Target, a DUF6922 domain-containing protein from Bacteroidota: MHKGSHFIRSINPHLFWDVDISRLDAFRSRRLVIERVFSLGNTDEIRRVLKFYGKEEIIHILTNLNYLDKKTLNFAATLLHVPKEKFKCTIRKQSTPPHWDY

Starting nanobody binder, numbered sequentially along the chain: QVQLVETGGGLVQAGGSLRLSCAASGNISSIDLMGWYRQAPGKQRELVAAILSDGITNYADSVQGRFTISRDNAKNAVYLQMNSLTPEDTAVYFCNALILSTGDFSDLDDYWGQGTQVTVSS

Here is the predicted structure of the unmutated complex.
């Protein structure tokens, strides 16, 4: 049994209600897995993805997401010691200034 | 290398309170996430509460409002105040610490204590 298959089966399947779980692959689907677990998972599930993917990959994925809700952003920034301004989702807010709505 | 030592477990009547403590010792630079898990007989270990270095907390639904996690960063210690205990809270309680270092995957050190028994009698 591959490490990826064991890892995927260890995650709460309810986090992936909108996809076919049998098609999830830990490597190919890592962006979805990391995003979903950080956004909707509990602290134990977050700990498991940290151990599986490693801190550097998780930082890379999370900082390059176009959207993270405020709670998830605050949690991830604090946990990973990454300033919020390094997250792409905060940079997009800066690039949409209010004067464009005139 | 980090060692975690839990204290404060014991026997208590339903409705009572206990305070668990966990102190980390060893070669520690910083601890990013600390928490408490529990395992009742015949059940899998489950998250009870967790706390980040800046005080952000997370609780299991079953303990929300009854348990309070706190930490002392200077002592590398974490505490669990358990109020309004019921027999369903009977379990071995484990302290967990996660240390996030810079570098490769092996820098994610995940440490566990040996556990302390909490028994709640009716």
């Amino acid at each position: 049994m591959h490490k990826g298959s064991h890892f995927i089966r260890s995650i709460n399947p309810h986090l992936f209600w909108d996809v076919d779980i049998s098609r999830l692959d830990a490597f190919r689907s890592r962006r979805l897995v990391i995003e979903r677990v950080f956004s909707l998972g509990n602290t134990d599930e977050i700990r498991r993805v940290l151990k599986f993917y490693g801190k550097e990959e998780i930082i890379h994925i999370l900082t390059n997401l176009n959207y993270l809700d405020k709670k998830t952003l605050n949690f991830a920034a604090t946990l990973l010691h990454v300033p919020k301004e390094k997250f792409k989702c905060t940079i997009r807010k800066q690039s949409t200034p209010p004067h464009w709505d005139y | 290398q980090v060692q975690l030592v839990e204290t404060g477990g014991g026997l208590v009547q339903a409705g009572g309170s206990l305070r668990l403590s966990c102190a980390a010792s060893g070669n520690i630079s910083s601890i990013d996430l600390m928490g408490w898990y529990r395992q009742a007989p015949g059940k899998q270990r489950e998250l009870v509460a967790a706390i980040l270095s800046d005080g952000i907390t997370n609780y299991a639904d079953s303990v929300q409002g009854r348990f309070t996690i706190s930490r002392d960063n200077a002592k590398n210690a974490v505490y669990l105040q358990m109020n309004s205990l019921t027999p369903e809270d009977t379990a071995v309680y484990f302290c967990n610490a996660l240390i996030l270092s810079t570098g490769d995957f092996s820098d994610l050190d995940d440490y566990w204590g040996q556990g302390t028994q909490v028994t709640v009698s009716s």

All structures and binding effects here are computed predictions, with no experimental measurements behind them.

## Step 1: Asp54Tyr, Phe105Trp

Binder Asp54, in CDR2, hydrogen-bonds to target Thr78, while Phe105, in CDR3, grazes target Tyr53. With both enlarged, the design ranks far worse than the start. It has no reliable placement on the target. A ring may be too bulky beside Thr78, though either substitution could be responsible.

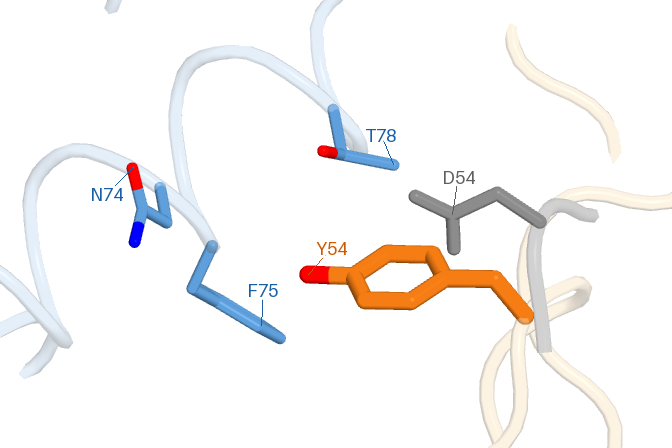
Asp54Tyr near target Asn74, Phe75 and Thr78, with the old side chain gray, the new one orange and target residues blue. Only one of the repeated predictions is pictured each time, with dashes for its possible hydrogen bonds; some don't hold up in repeat predictions, and the text doesn't count them.

## Step 2: Ala50Tyr, Asp54His, Leu108Tyr

Binder Ala50 rests against target Thr43, Asp54 bonds to Thr78, and Leu108 lies on Leu50 and Lys51. Putting rings at all three is expected to hurt greatly. The model cannot settle on a complex, perhaps because these occupied sites lack spare room.

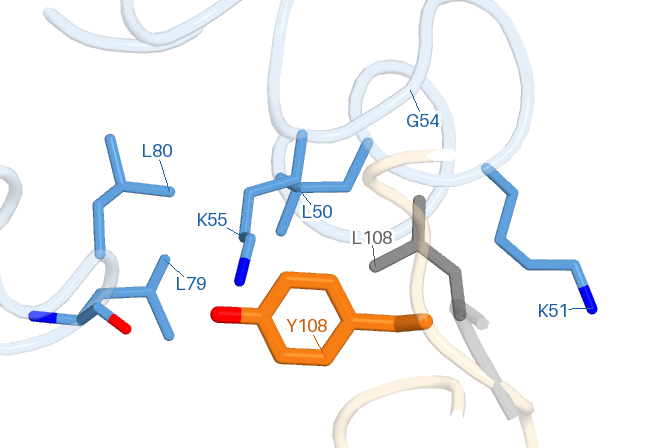
Leu108Tyr, overlaid on the earlier pose, near target Leu50, Lys51 and Lys55.

## Step 3: Ile56Ser, Asn96Asp, Asp110Gln

Binder Ile56 brushes target Phe75 and Thr78, Asn96 brushes Arg47, and Asp110 forms salt bridges with Arg47 and Lys51. The variant scores far below the start. Its placement is uncertain. Neutral glutamine cannot keep the salt bridges, a plausible but unisolated cause.

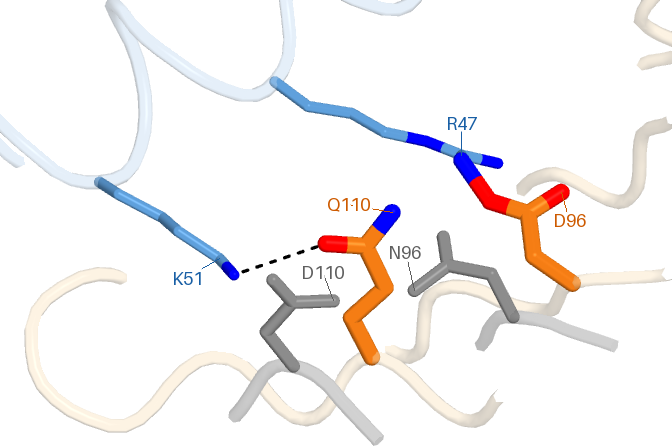
Asp110Gln and Asn96Asp with target Arg47 and Lys51.

## Step 4: Leu98Phe

Binder Leu98, in CDR3, only just reaches target Leu50. With phenylalanine here, predicted binding is essentially unchanged, so the start remains the current lead. The ring lies against target Arg47, Leu50 and Lys51. Binder Ile56 gains contact with target Phe75 while binder Leu33 leaves Thr43, so gains and losses may cancel.

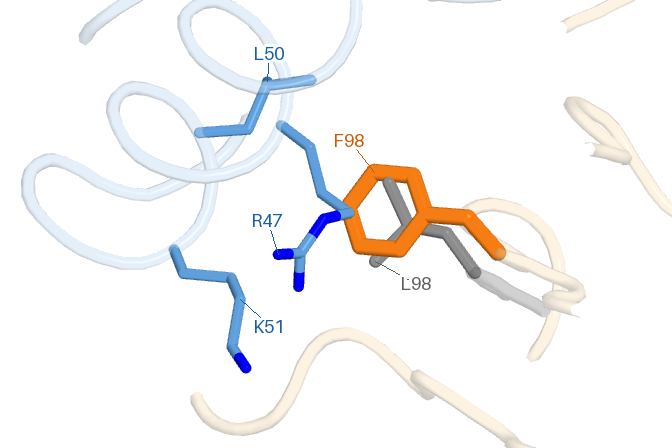
Leu98Phe beside target Arg47, Leu50 and Lys51.

## Step 5: Leu52Trp, Ser101Ala

Binder Leu52 nestles against target Phe75, Thr78 and Leu79, and the Ser101 backbone hydrogen-bonds to target Lys55. The pair ranks far lower. No dependable complex emerges. Alanine can still make a backbone bond, so suspicion falls more on tryptophan crowding the hydrophobic patch.

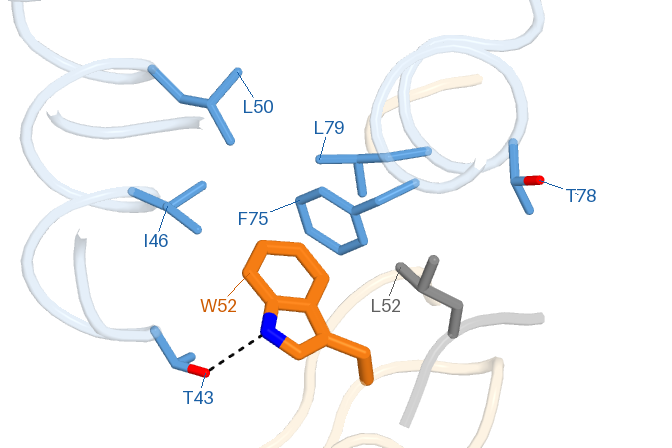
Leu52Trp among target residues including Phe75, Thr78 and Leu79.

## Step 6: Leu52Phe, Asp54Glu, Gly103Tyr

Binder Leu52 and Asp54 share the target surface around Thr78, and Gly103 lightly meets target Glu56. Predicted binding is sharply reduced. The binder's position is unresolved. All three residues grow, so crowding is possible, as is a loss of loop flexibility without glycine.

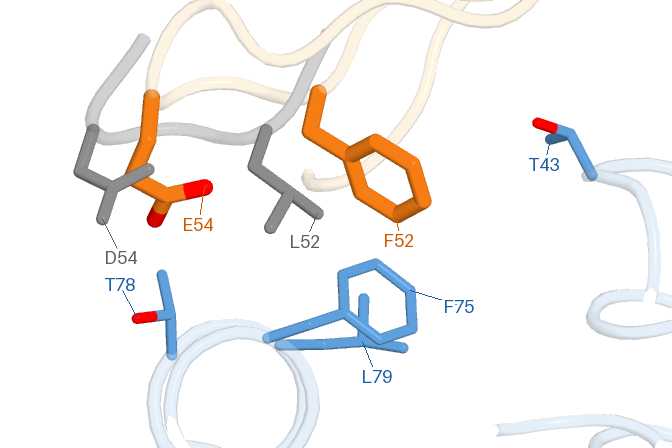
Leu52Phe and Asp54Glu near target Thr43, Phe75, Thr78 and Leu79.

## Step 7: Asp54Asn, Asn58Asp, Ser106Asp

Binder Asp54 bonds to target Thr78, Asn58 bonds to the side chain and backbone of target Thr43, and Ser106 has no lasting contact. This variant ranks better and becomes the current lead.

Asn54 and Asp58 keep the same hydrogen bonds, while Asp106 skims target Lys51, Gly54 and Lys55. Binder Leu98 gains contact with target Arg47, and binder Leu33 and Leu47 leave Thr43. Preserving shape in CDR2 while adding negative charge near the lysines may explain the gain, but no substitution is tested alone.

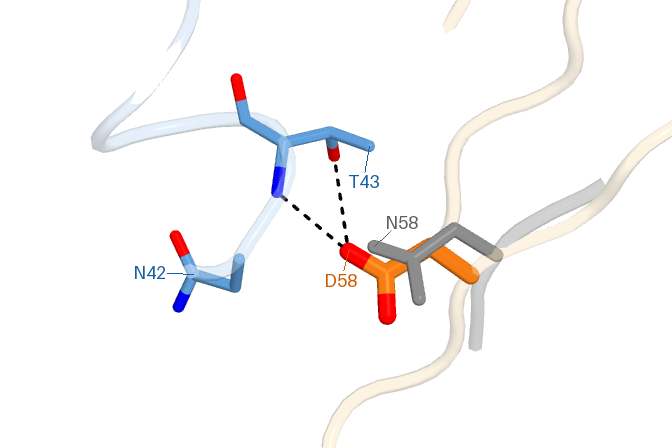
Asn58Asp beside target Asn42 and Thr43.

## Step 8: Leu98Phe, Leu108Val, Asp109Pro

In the current lead, binder Leu98 touches target Arg47, while Leu108 and Asp109 have no stable partners. The three substitutions together rank worse. Phe98 spans target Arg47, Leu50 and Lys51, Val108 makes only glancing contacts, and Pro109 makes no steady ones. Binder Phe105 also reaches target Glu56. These contacts do not explain the decline, though proline might constrain CDR3 unfavorably.

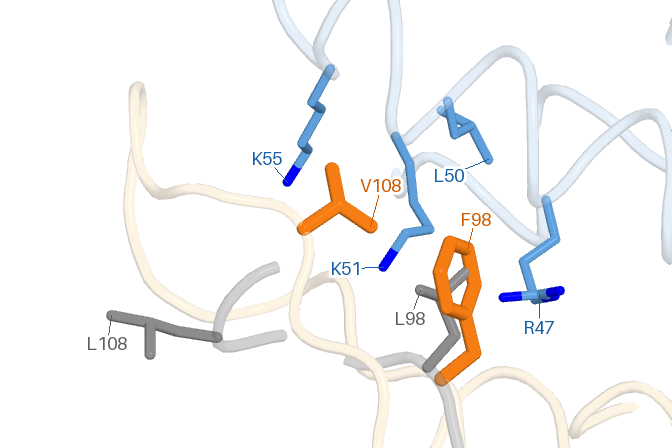
Leu98Phe and Leu108Val near target Arg47, Leu50, Lys51 and Lys55.

## Step 9: Asp58Leu

Binder Asp58 hydrogen-bonds to both the side chain and backbone of target Thr43. Leucine alone is expected to hurt severely. The model finds no trustworthy arrangement. Leucine is similar in size but has no polar tip, which suggests that those bonds anchor the interface.

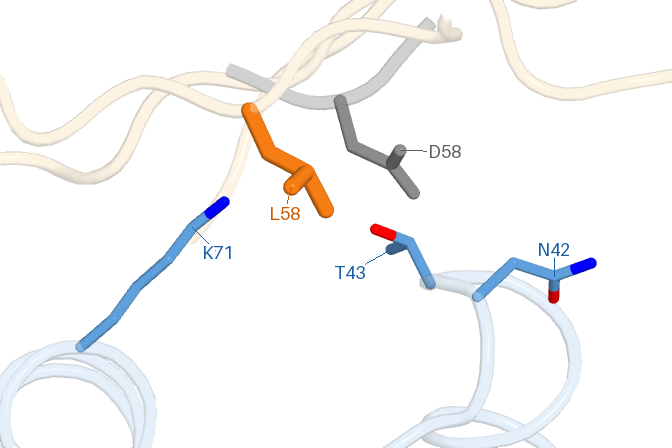
Asp58Leu near target Asn42, Thr43 and Lys71.

## Step 10: Leu52Met, Asp110Trp

Binder Leu52 covers target Phe75, Thr78 and Leu79, and Asp110 pairs with target Arg47 and Lys51. The result scores far below the current lead. Its docking is uncertain. Methionine stays hydrophobic, so exchanging a charge pair for a bulky ring seems the likelier cause.

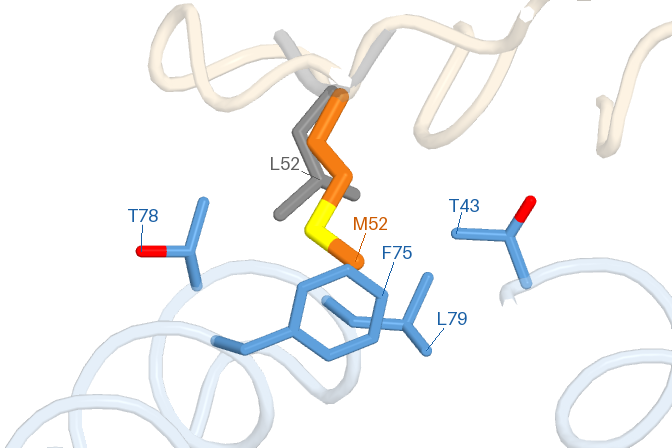
Leu52Met, overlaid on the earlier pose, near target Thr43, Phe75, Thr78 and Leu79.

## Step 11: Asn54Asp, Asp58Ala

Binder Asn54 and Asp58 hydrogen-bond to target Thr78 and Thr43, respectively. Predicted binding is greatly reduced, and no convincing complex forms. Asp54 was tolerated in the start, so the probable cause is alanine which, like leucine, offers Thr43 no side-chain hydrogen bond.

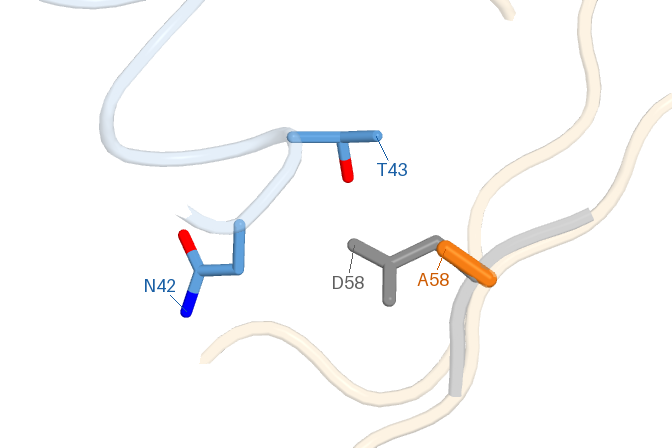
Asp58Ala, overlaid on the earlier pose, beside target Asn42 and Thr43.

## Step 12: Thr102Ser, Asp106Phe

Binder Thr102 grazes target Lys55, and Asp106 sits loosely by Lys51, Gly54 and Lys55. This design ranks lower than the current lead. Neither new residue keeps a steady contact. Even light touches, or a negative charge near the lysines, may be useful here.

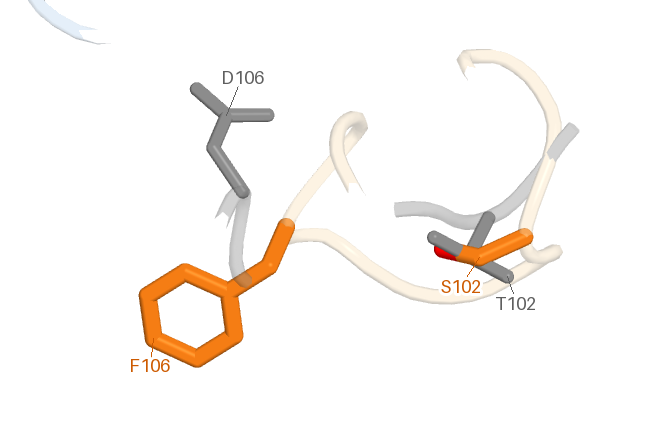
Asp106Phe and Thr102Ser, with the old binder overlaid on the new pose and no target residue close enough to draw.

## Step 13: Leu100Val

Binder Leu100, in CDR3, presses against target Lys55, Leu79 and Leu80. Shortening it to valine ranks far better, giving a new current lead.

Val100 keeps Lys55 and Leu79 and exchanges Leu80 for His81. Binder Thr102 now meets target His81, Asp106 meets Lys55, and Ile56 meets Phe75, although binder Leu98 and Trp112 loosen from Arg47. The shorter, branched side chain probably lets the loop seat more closely.

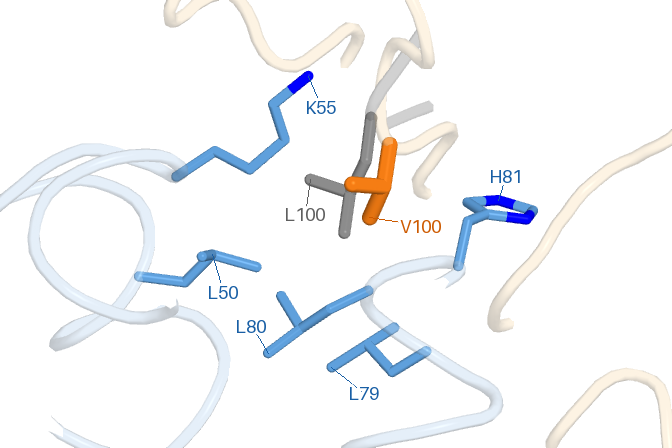
Leu100Val among target Leu50, Lys55, Leu79, Leu80 and His81.

## Step 14: Leu52Ser

Binder Leu52 still lies against target Phe75, Thr78 and Leu79. Serine scores below the current lead. It retains only a faint contact with Phe75, while binder Trp112 regains target Arg47. A small polar residue seems to leave the hydrophobic patch poorly covered.

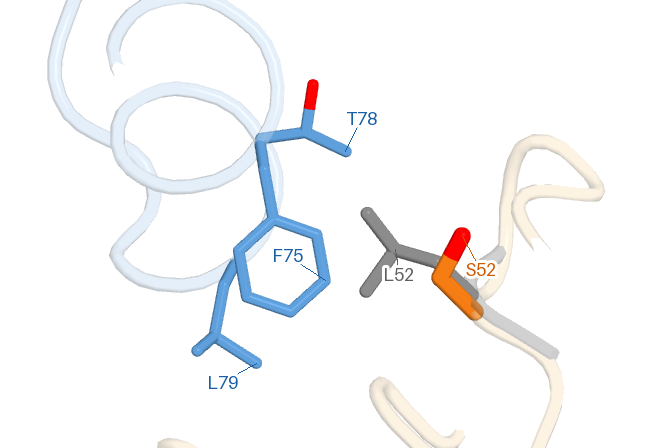
Leu52Ser beside target Phe75, Thr78 and Leu79.

## Step 15: Leu98Ser, Asp106Trp

Binder Leu98 brushes target Arg47, Leu50 and Leu79. Asp106 lies along target Gly54, Lys55 and Glu56, bonding to the backbone of the last two despite Glu56's like charge. The variant ranks far worse. It adopts a different pose, with Trp106 against target Arg31 and Ser98 just reaching Arg28. Losing both the backbone bonds and a hydrophobic side chain may undermine the original fit.

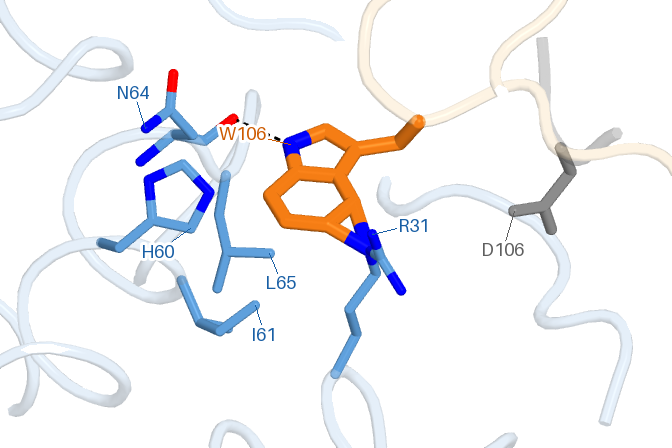
Asp106Trp, with the old binder overlaid on the new pose, near target residues including Arg31, His60 and Ile61.

## Step 16: Ile56Pro

Binder Ile56, in CDR2, leans on target Asn74 and Phe75. Proline leaves predicted binding about level, and the current lead stays. Pro56 has no lasting target contact, suggesting that this position contributes little.

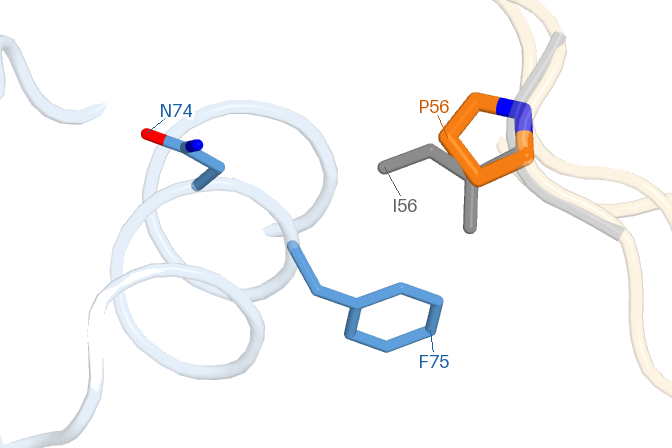
Ile56Pro near target Asn74 and Phe75.

## Step 17: Asp32Asn, Asn96Pro

Binder Asp32, in CDR1, hydrogen-bonds to target His81, and Asn96 grazes target Arg47. Together the substitutions are expected to hurt badly. The complex cannot be modelled reliably. Asparagine may suit His81 less well, or proline may distort the base of CDR3.

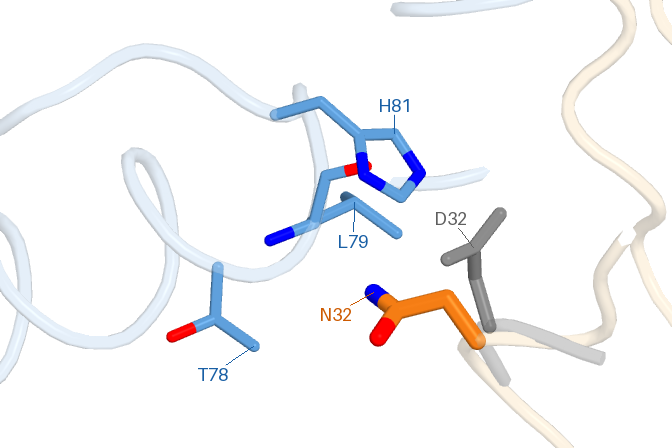
Asp32Asn, overlaid on the earlier pose, near target Thr78, Leu79 and His81.

## Step 18: Leu98Phe, Leu108Val

Binder Leu98 touches target Arg47, Leu50 and Leu79 only lightly, while Leu108 rests on Leu50 and Lys51. Predicted binding is improved, and the variant becomes the current lead.

Phe98 covers target Arg47, Leu50 and Lys51, and Val108 keeps Lys51. Binder Leu33 regains target Thr43, Val100 reaches Leu80, and Asp106 trades packing against Lys55 for a bond from its own backbone. Valine may make room for the ring, which gave no gain alone in step 4. The same pair ranked worse in step 8, but that design also had Pro109 and lacked Val100, so context appears to matter.

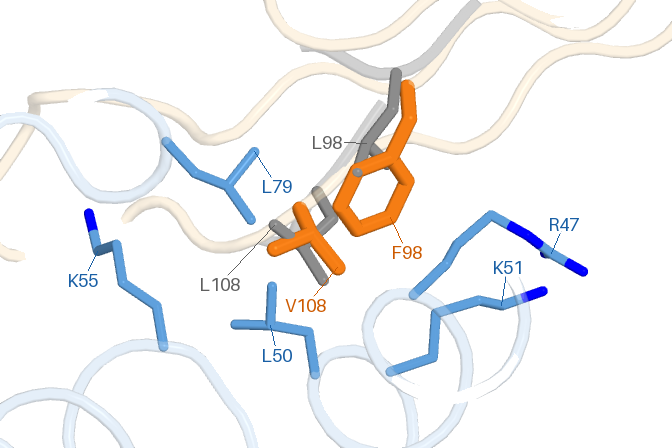
Leu98Phe and Leu108Val with target Arg47, Leu50, Lys51, Lys55 and Leu79.

## The resulting design

The best design comes from step 18 and carries Asp54Asn, Asn58Asp, Leu98Phe, Leu100Val, Ser106Asp and Leu108Val. It ranks far above the start, with a confidently predicted interface.

Final sequence: QVQLVETGGGLVQAGGSLRLSCAASGNISSIDLMGWYRQAPGKQRELVAAILSNGITDYADSVQGRFTISRDNAKNAVYLQMNSLTPEDTAVYFCNAFIVSTGDFDDVDDYWGQGTQVTVSS

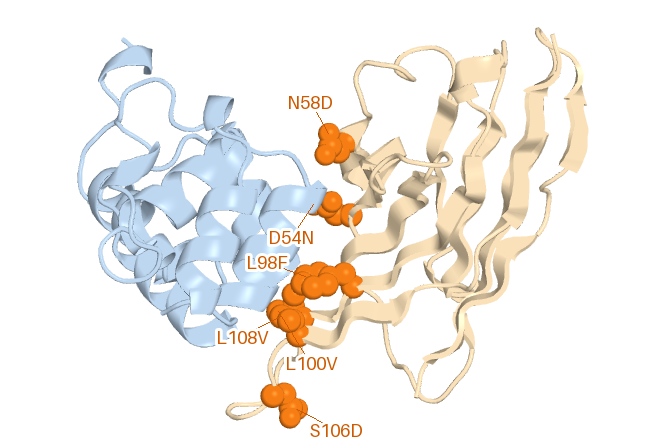
The final complex, with the target pale blue, the binder pale orange and side chains that differ from the start as orange spheres.

## What the target wants

The predictions favor short polar side chains facing the target's threonines: Asp or Asn at binder position 58 for Thr43, and at 54 for Thr78. They favor Leu52 on target Phe75 and Leu79, and compact Val100 between Lys55, Leu79 and His81, the clearest single gain. With Val100 present, Phe98 paired with Val108 suits the surface around target Leu50 and Lys51.

On less direct evidence, they favor keeping binder Asp110 opposite target Arg47 and Lys51, Asp106 near Lys55, and Asp32 at His81. Framework Tyr37, Leu47 and Trp112 contact the target's Asn42 to Arg47 stretch but were never varied.

The predictions argue against a nonpolar residue at binder position 58 or serine at 52. Larger residues at 50, 52 and 54, rings at 106, and prolines at 96 and 109 also warrant caution, although each was tried only alongside other substitutions.